Mutating a minibinder against MarR

The target was the multiple antibiotic resistance protein MarR from Frondihabitans.

Target sequence: MKNVQTTDGATPDLDALVAAYSALQRQNVRITTMAAEHFSIGPTDLRALMYAAWNVHLTPKQLADSLELTTGATTSLIDRVDRAGLLERRPHPTDRRSVTLELTDLGREAVDFVTQTYRAAFVDALPASDHVAIARALRLIAGSLETILTTAPGDVRAEGEGS

Starting binder sequence: SKPTLKEVYEEVVELLGRIDGFEDNADYLERAYKRYEKNGGKPEMAKFIIAMMKYNLKEALRKLEEEGDDDDEDDIEEIKELLKKLDEL

Predicted structure:
């Protein structure tokens, strides 16, 4: 972004960055909604499949935490996507009392529909020379957001140790 | 005279199916397109299917131009024709 107004009296470049990111997130919602409809599942079901694609040996507990669901809601979701042939339970490799959640071929198809749509958009919108730098920037932003969420005001050790 | 999305899709899948390393991509596109038809051919989904075909053709083109030999020249020209057809849909 070059030669956009940079003077002190102009709309801050940061506001423009936040607005651009918000616009991207709105398109993400539209794409994931369309994909979920395309595969006849709910949006949360699709998110579960996406987590299974990105997390080796995903457990039901990890899924519940990531989706912010209760144990019961998570079990119902897993049963539903299992019956639909999208996800299956497998024995956990090191904990016999637990299972991992694994994508089936059909579940992989649903995930790949989403990820290939994004890959196509990135290839179309960005020169290949920018991909590494942008990926790094997105990871840094995600890390900062994670830090903010895990460093709640009550976690400040130097002040107000909470009640 | 103008090709339909279905005609272009069939050419894309056939071409990618004969390019080393793209057989799974061809199968994937075929499954995606068949589901699109089963769901009634919705216009917004057609746009996503076209984008998927373009992406795979561009990756195949890059591979053939970097690694290819004289035997690949016809496939390279076919890819370029298909990309042009997709832009016209």
């Amino acid at each position: 972004m070059k030669n956009v107004q940079t003077t002190d009296g102009a709309t801050p470049d940061l506001d423009a960055l936040v607005a651009a990111y918000s616009a991207l997130q709105r398109q993400n919602v539209r794409i994931t909604t369309m994909a979920a409809e395309h595969f006849s599942i709910g949006p949360t079901d699709l998110r579960a499949l996406m987590y299974a694609a990105w997390n080796v040996h995903l457990t039901p507990k990890q899924l519940a935490d990531s989706l912010e669901l209760t144990t019961g809601a998570t079990t119902s979701l897993i049963d539903r996507v299992d019956r639909a042939g999208l996800l299956e339970r497998r024995p956990h490799p090191t904990d016999r009392r637990s299972v991992t959640l694994e994508l089936t071929d059909l579940g992989r198809e649903a995930v790949d529909f989403v990820t290939q749509t994004y890959r196509a958009a990135f290839v179309d919108a960005l020169p290949a020379s920018d991909h590494v730098a942008i990926a790094r920037a997105l990871r840094l932003i995600a890390g900062s957001l994670e830090t903010i969420l895990t460093t709640a005001p009550g976690d400040v050790r130097a002040e107000g140790e909470g009640s | 005279s103008k090709p339909t999305l279905k005609e272009v899709y069939e050419e894309v899948v056939e071409l990618l199916g004969r390019i080393d390393g793209f057989e799974d991509n061809a199968d994937y596109l075929e499954r995606a397109y068949k589901r699109y038809e089963k769901n009634g051919g919705k216009p917004e989904m057609a746009k996503f299917i076209i984008a998927m075909m373009k992406y795979n053709l561009k990756e195949a083109l890059r591979k053939l131009e970097e690694e290819g030999d004289d035997d690949d020249e016809d496939d390279i020209e076919e890819i370029k024709e298909l990309l042009k057809k997709l832009d016209e849909l």

All structures here were modeled, and every statement about binding is a prediction computed from them rather than a measurement.

The first step was Y28->F, in the binder's second helix, where the tyrosine lay against target residues D112 and Q116. The mutation was predicted to strengthen binding and became the running best. The phenylalanine kept Q116 and met the target's F113. Removing the hydroxyl probably made the ring a better neighbor for that nonpolar side chain.

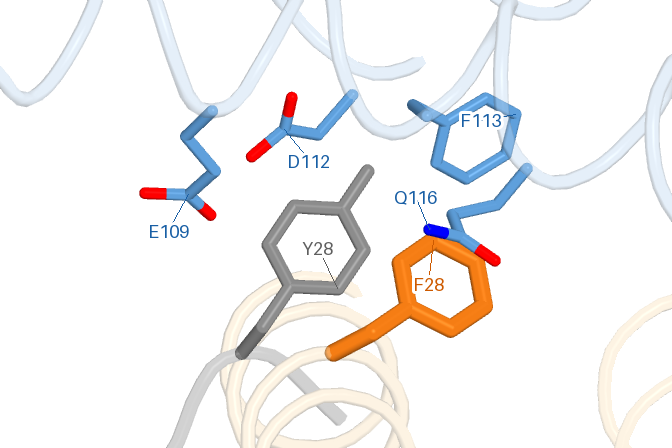
Y28->F near target E109, D112, F113 and Q116, with the old side chain in gray, the new one in orange and target residues in blue. Each close-up shows one of several predicted models, with close polar atoms joined by dashes; some don't hold up in repeat predictions, and the text doesn't count them.

Next came Y55->S in the third helix, where the tyrosine rested on target A120 and V123. This was a better predicted binder, and the serine was carried forward. It touched the same residues, while binder N39 and N56 gained hydrogen bonds to target H38 and Q116, and binder M52 reached T117. Binder R31 and M45 lost their packing with E109 and F113, respectively. The benefit may have come from the helices settling differently, more than from serine itself.

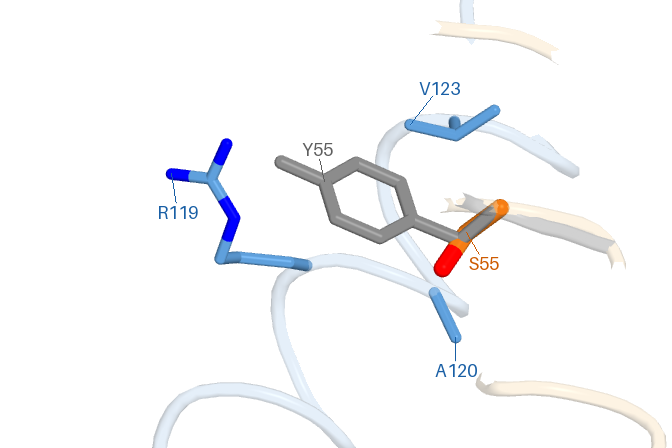
Y55->S beside target R119, A120 and V123, with the old binder laid onto the new pose.

R35->L replaced a second-helix arginine that leaned on target H38 and F39 and formed a salt bridge with E109. Binding was predicted to weaken greatly, so the arginine stayed. The complex could not be modeled reliably, leaving no new contacts to interpret. Leucine is shorter and uncharged, so losing the salt bridge was a plausible cause.

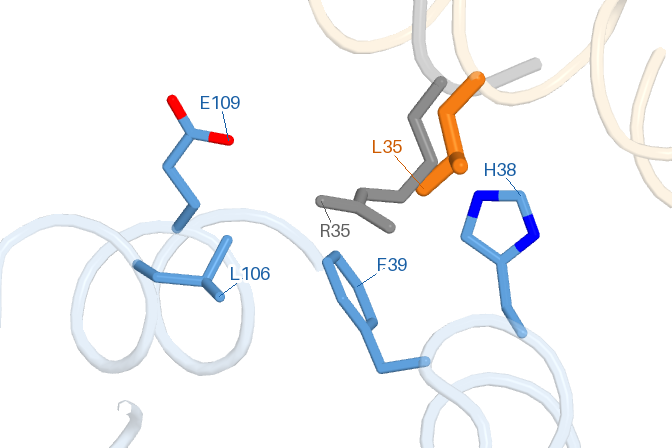
R35->L with target H38, F39, L106 and E109.

One helical turn away, R31->E changed an arginine that only grazed the target's E109. The result was a poorer predicted binder and was dropped. The new glutamate sat close to E109, and the two negative charges probably repelled each other. Even a residue with little direct contact can matter through its charge.

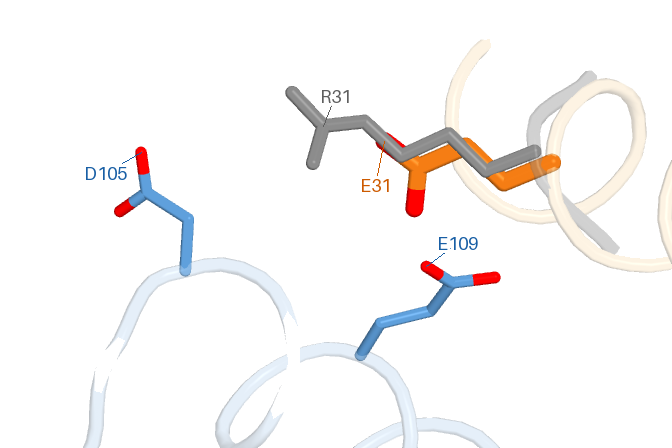
R31->E near target D105 and E109.

R35->W returned to the arginine spanning target H38, F39 and E109. It was predicted to impair binding severely and was not kept. No dependable pose emerged. Tryptophan offers a broad surface to aromatic neighbors, but it is rigid and cannot supply a positive charge for E109.

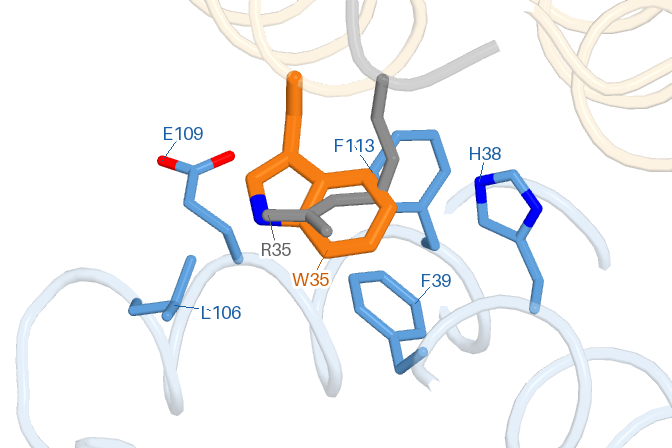
R35->W among target H38, F39, L106, E109 and F113.

R35->E reversed the charge of that same partner of H38, F39 and E109. This made a far poorer predicted binder, again without a trustworthy pose, and the running best stood. Repulsion from E109 was possible, but the neutral replacements had also fared badly. The simplest inference was that the site needed arginine's combination of a long stalk for packing and a positive tip.

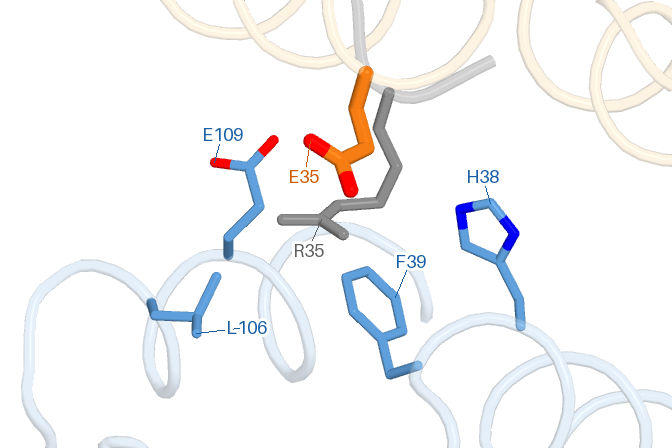
R35->E with target H38, F39, L106 and E109.

F28->M exchanged the ring that now touched target D112, F113 and Q116 for a flexible chain. It was predicted to weaken binding, and phenylalanine was retained. Methionine kept D112 and Q116 but missed F113. A new salt bridge from binder R31 to D112 and added packing of binder R35 against E109 evidently did not compensate. Both tyrosine and methionine had lacked the F113 contact, suggesting that it was phenylalanine's advantage.

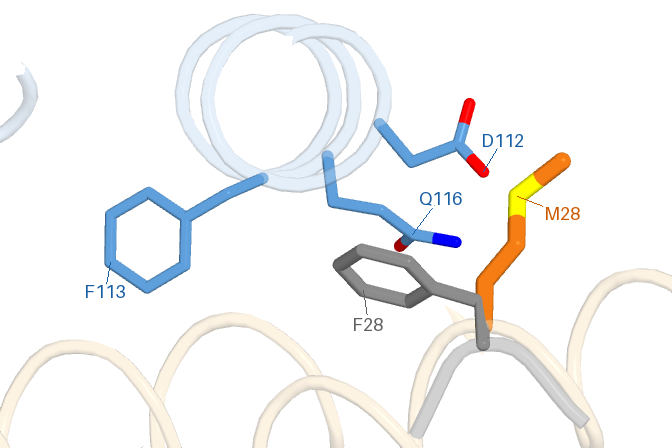
F28->M beside target D112, F113 and Q116.

A51->L enlarged a third-helix alanine that just brushed the target's A120. The mutation was predicted to impair binding and was set aside. Leucine did pack against A120, and binder R31 and M45 regained E109 and F113. However, binder F48 lost F113, and N56 lost its hydrogen bond to Q116. The extra bulk may have shifted the helix away from more useful contacts.

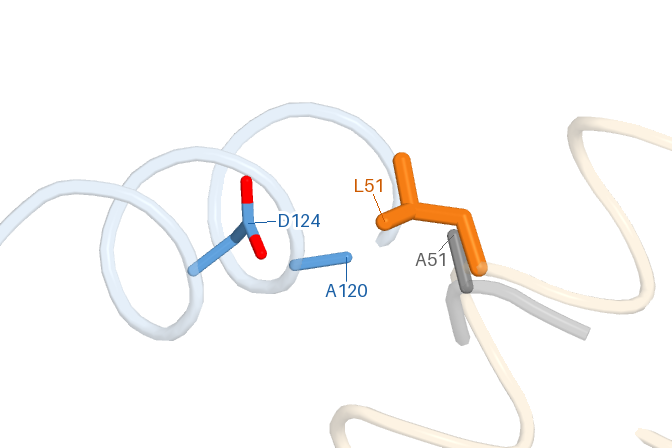
A51->L near target A120 and D124.

S55->V altered the serine lying against target A120 and V123. The design was a much poorer predicted binder, so serine remained. Valine touched only A120. Although binder M45 gained F113, F48 lost I31, K58 lost V123, and the hydrogen bond from N56 to Q116 disappeared. Size alone was an unlikely explanation, since the larger tyrosine had also reached V123. Valine branches right beside the backbone, and that shape may have seated the helix badly.

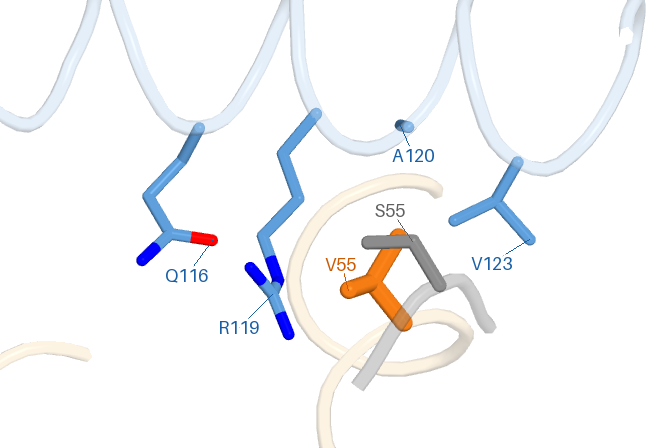
S55->V with target Q116, R119, A120 and V123.

M45->L acted near the start of the third helix, where methionine contacted target M34 and H38. Binding was predicted to weaken sharply, and the mutation was discarded. Leucine held H38 but lost M34, and binder N56 again lost its hydrogen bond to Q116. Both side chains are hydrophobic, so the difference probably lay in how leucine's forked end fitted this surface.

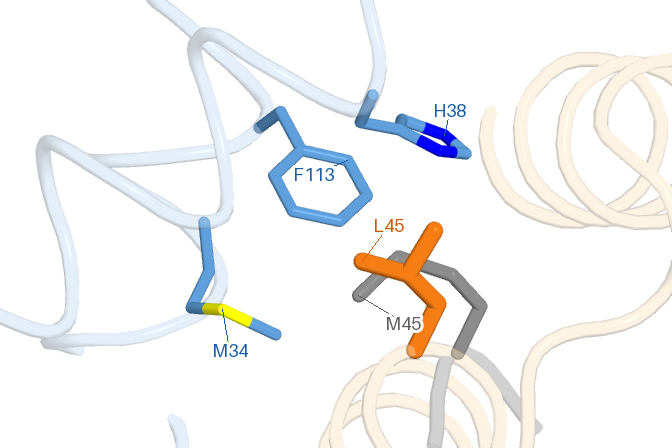
M45->L beside target M34, H38 and F113.

M52->A shortened a methionine in the middle of that helix, which covered target F113, Q116 and T117. This was predicted to impair binding greatly and was not adopted. Alanine made only glancing contact with Q116 and A120. Its lone methyl group likely left a gap in the center of the interface.

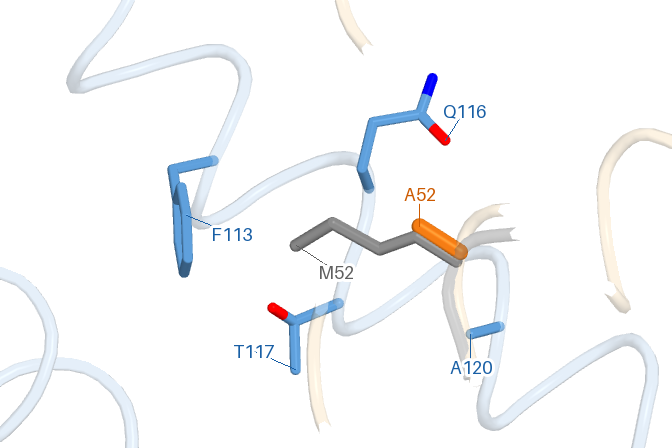
M52->A with target F113, Q116, T117 and A120.

M45->I revisited the methionine touching target M34 and H38. It was predicted to improve binding and joined F28 and S55 in the running best. Isoleucine kept both contacts and added F113, while binder R35 gained packing against E109. Leucine and isoleucine have the same atoms but branch at different points, and here isoleucine's shape apparently let it fill the space among these target residues.

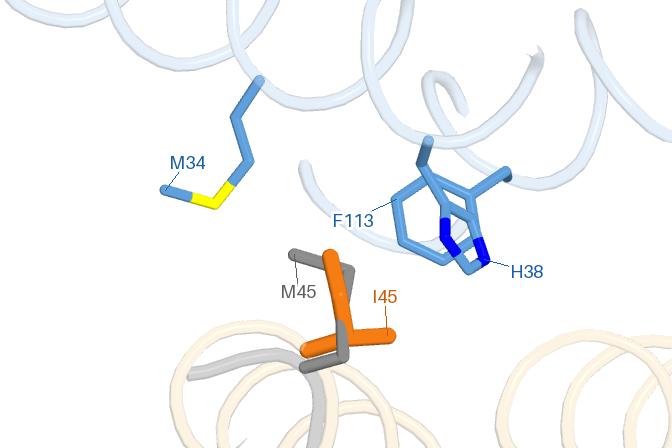
M45->I beside target M34, H38 and F113.

M52->I placed the same side chain where methionine met target F113, Q116 and T117. This gave a poorer predicted binder, and methionine stayed. Isoleucine preserved Q116 and T117 but fell short of F113. Keeping part of the packing may explain why the predicted penalty was milder than with alanine.

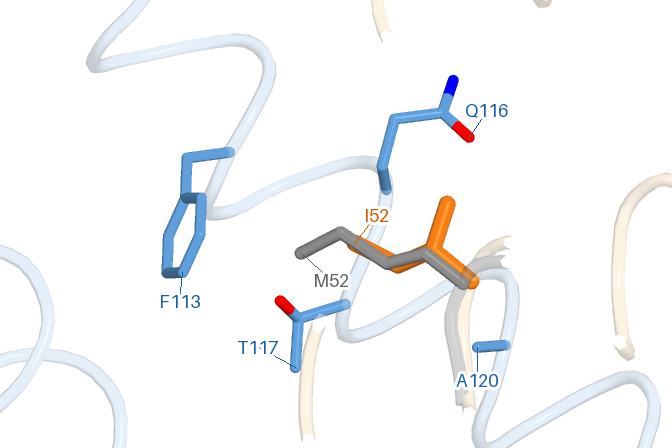
M52->I with target F113, Q116, T117 and A120.

N56->T changed the asparagine that formed a hydrogen bond with the target's Q116. It was predicted to weaken binding and was left out. Threonine made no lasting contact with the target. Its hydroxyl can form hydrogen bonds too, but probably sat too near the backbone to reach Q116.

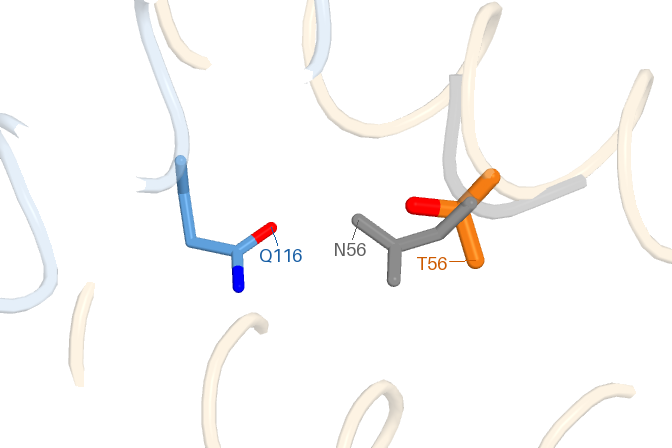
N56->T near target Q116.

F48->M + M52->I + S55->Y changed three positions along the third helix. F48 had contacted target I31, M34, F113 and T117; M52 had covered F113, Q116 and T117; and S55 had touched A120 and V123. The combination was predicted to strengthen binding and became the running best.

M48 kept all of phenylalanine's partners except M34, and I52 now reached F113 as well as Q116 and T117. Y55 lay across Q116, R119, A120 and V123 and formed a hydrogen bond with R119. On the second helix, F28 and R31 gained packing against target E109, and R31 formed a salt bridge with it. Meanwhile R35 lost its packing there, and N39 lost some of its interaction with H38. No single mutation could be credited. I52 and Y55 had each been less favorable in earlier settings, so their value probably depended on their neighbors, with the flexible M48 perhaps allowing the helix to reseat.

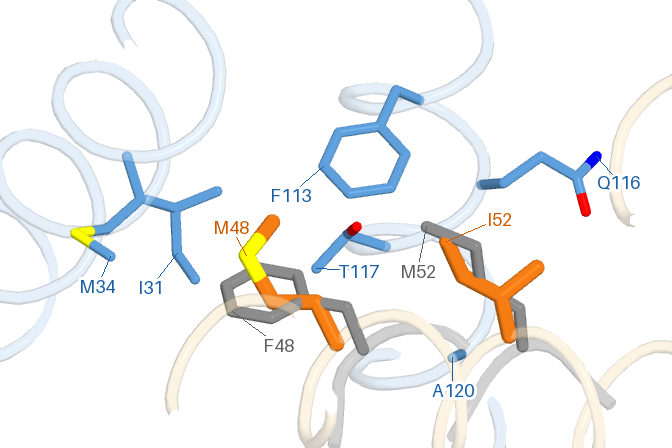
F48->M + M52->I among target I31, M34, F113, Q116, T117 and A120.

A51->P replaced the alanine that still lightly touched the target's A120. The mutation was predicted to impair binding and was not carried forward. Proline made the same faint contact. Binder M48 gained M34, but I45 lost F113, F28 lost E109, and the salt bridge between R31 and E109 broke. Proline cannot donate a helical backbone hydrogen bond, so it may have distorted the helix and disturbed its neighbors.

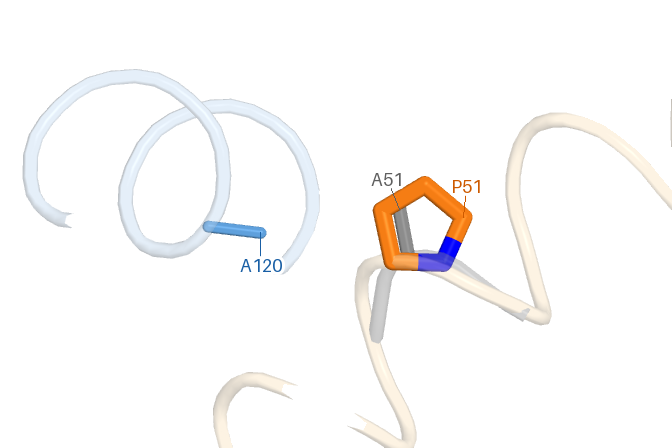
A51->P beside target A120.

The best design overall carried Y28->F + M45->I + F48->M + M52->I, with position 55 back at its original tyrosine. It was a far better predicted binder than the starting design, and its interface was modeled with confidence.

Final binder sequence: SKPTLKEVYEEVVELLGRIDGFEDNADFLERAYKRYEKNGGKPEIAKMIIAIMKYNLKEALRKLEEEGDDDDEDDIEEIKELLKKLDEL

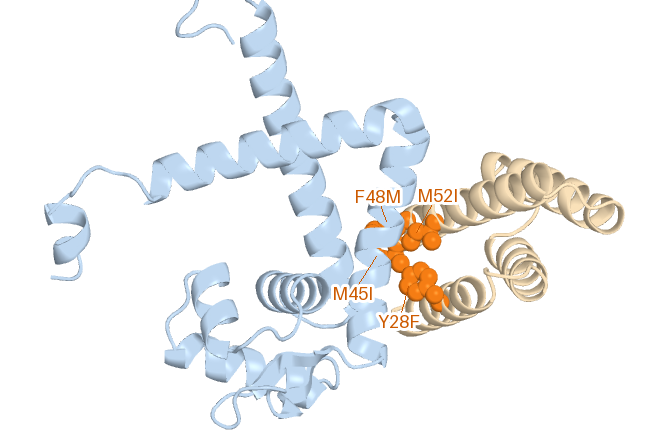
The whole final complex, with the target in pale blue, the binder in pale orange and side chains that differ from the start as orange spheres.

The predictions favored a binder that surrounded the target's F113 with well-fitted nonpolar side chains. In the final design, binder F28, A32, I45, M48, I49 and I52 all touched it, and the same group extended over target I31, M34 and T117. Position 28 did best with phenylalanine and position 45 with isoleucine. Position 52 needed enough length to reach F113, supplied by methionine, or by isoleucine in the company of M48 and Y55.

Around that core, the predictions favored arginines at binder positions 35 and 31 facing the target's E109, with R35 also lying against H38 and F39, and asparagine at 56 for a hydrogen bond to Q116. Position 55, facing target A120 and V123, suited serine or tyrosine depending on its neighbors, and position 51 did best as a small alanine. They argued against acidic residues near E109, any of the tested replacements for R35, leucine at 45, leucine or proline at 51, alanine at 52, valine at 55 and threonine at 56.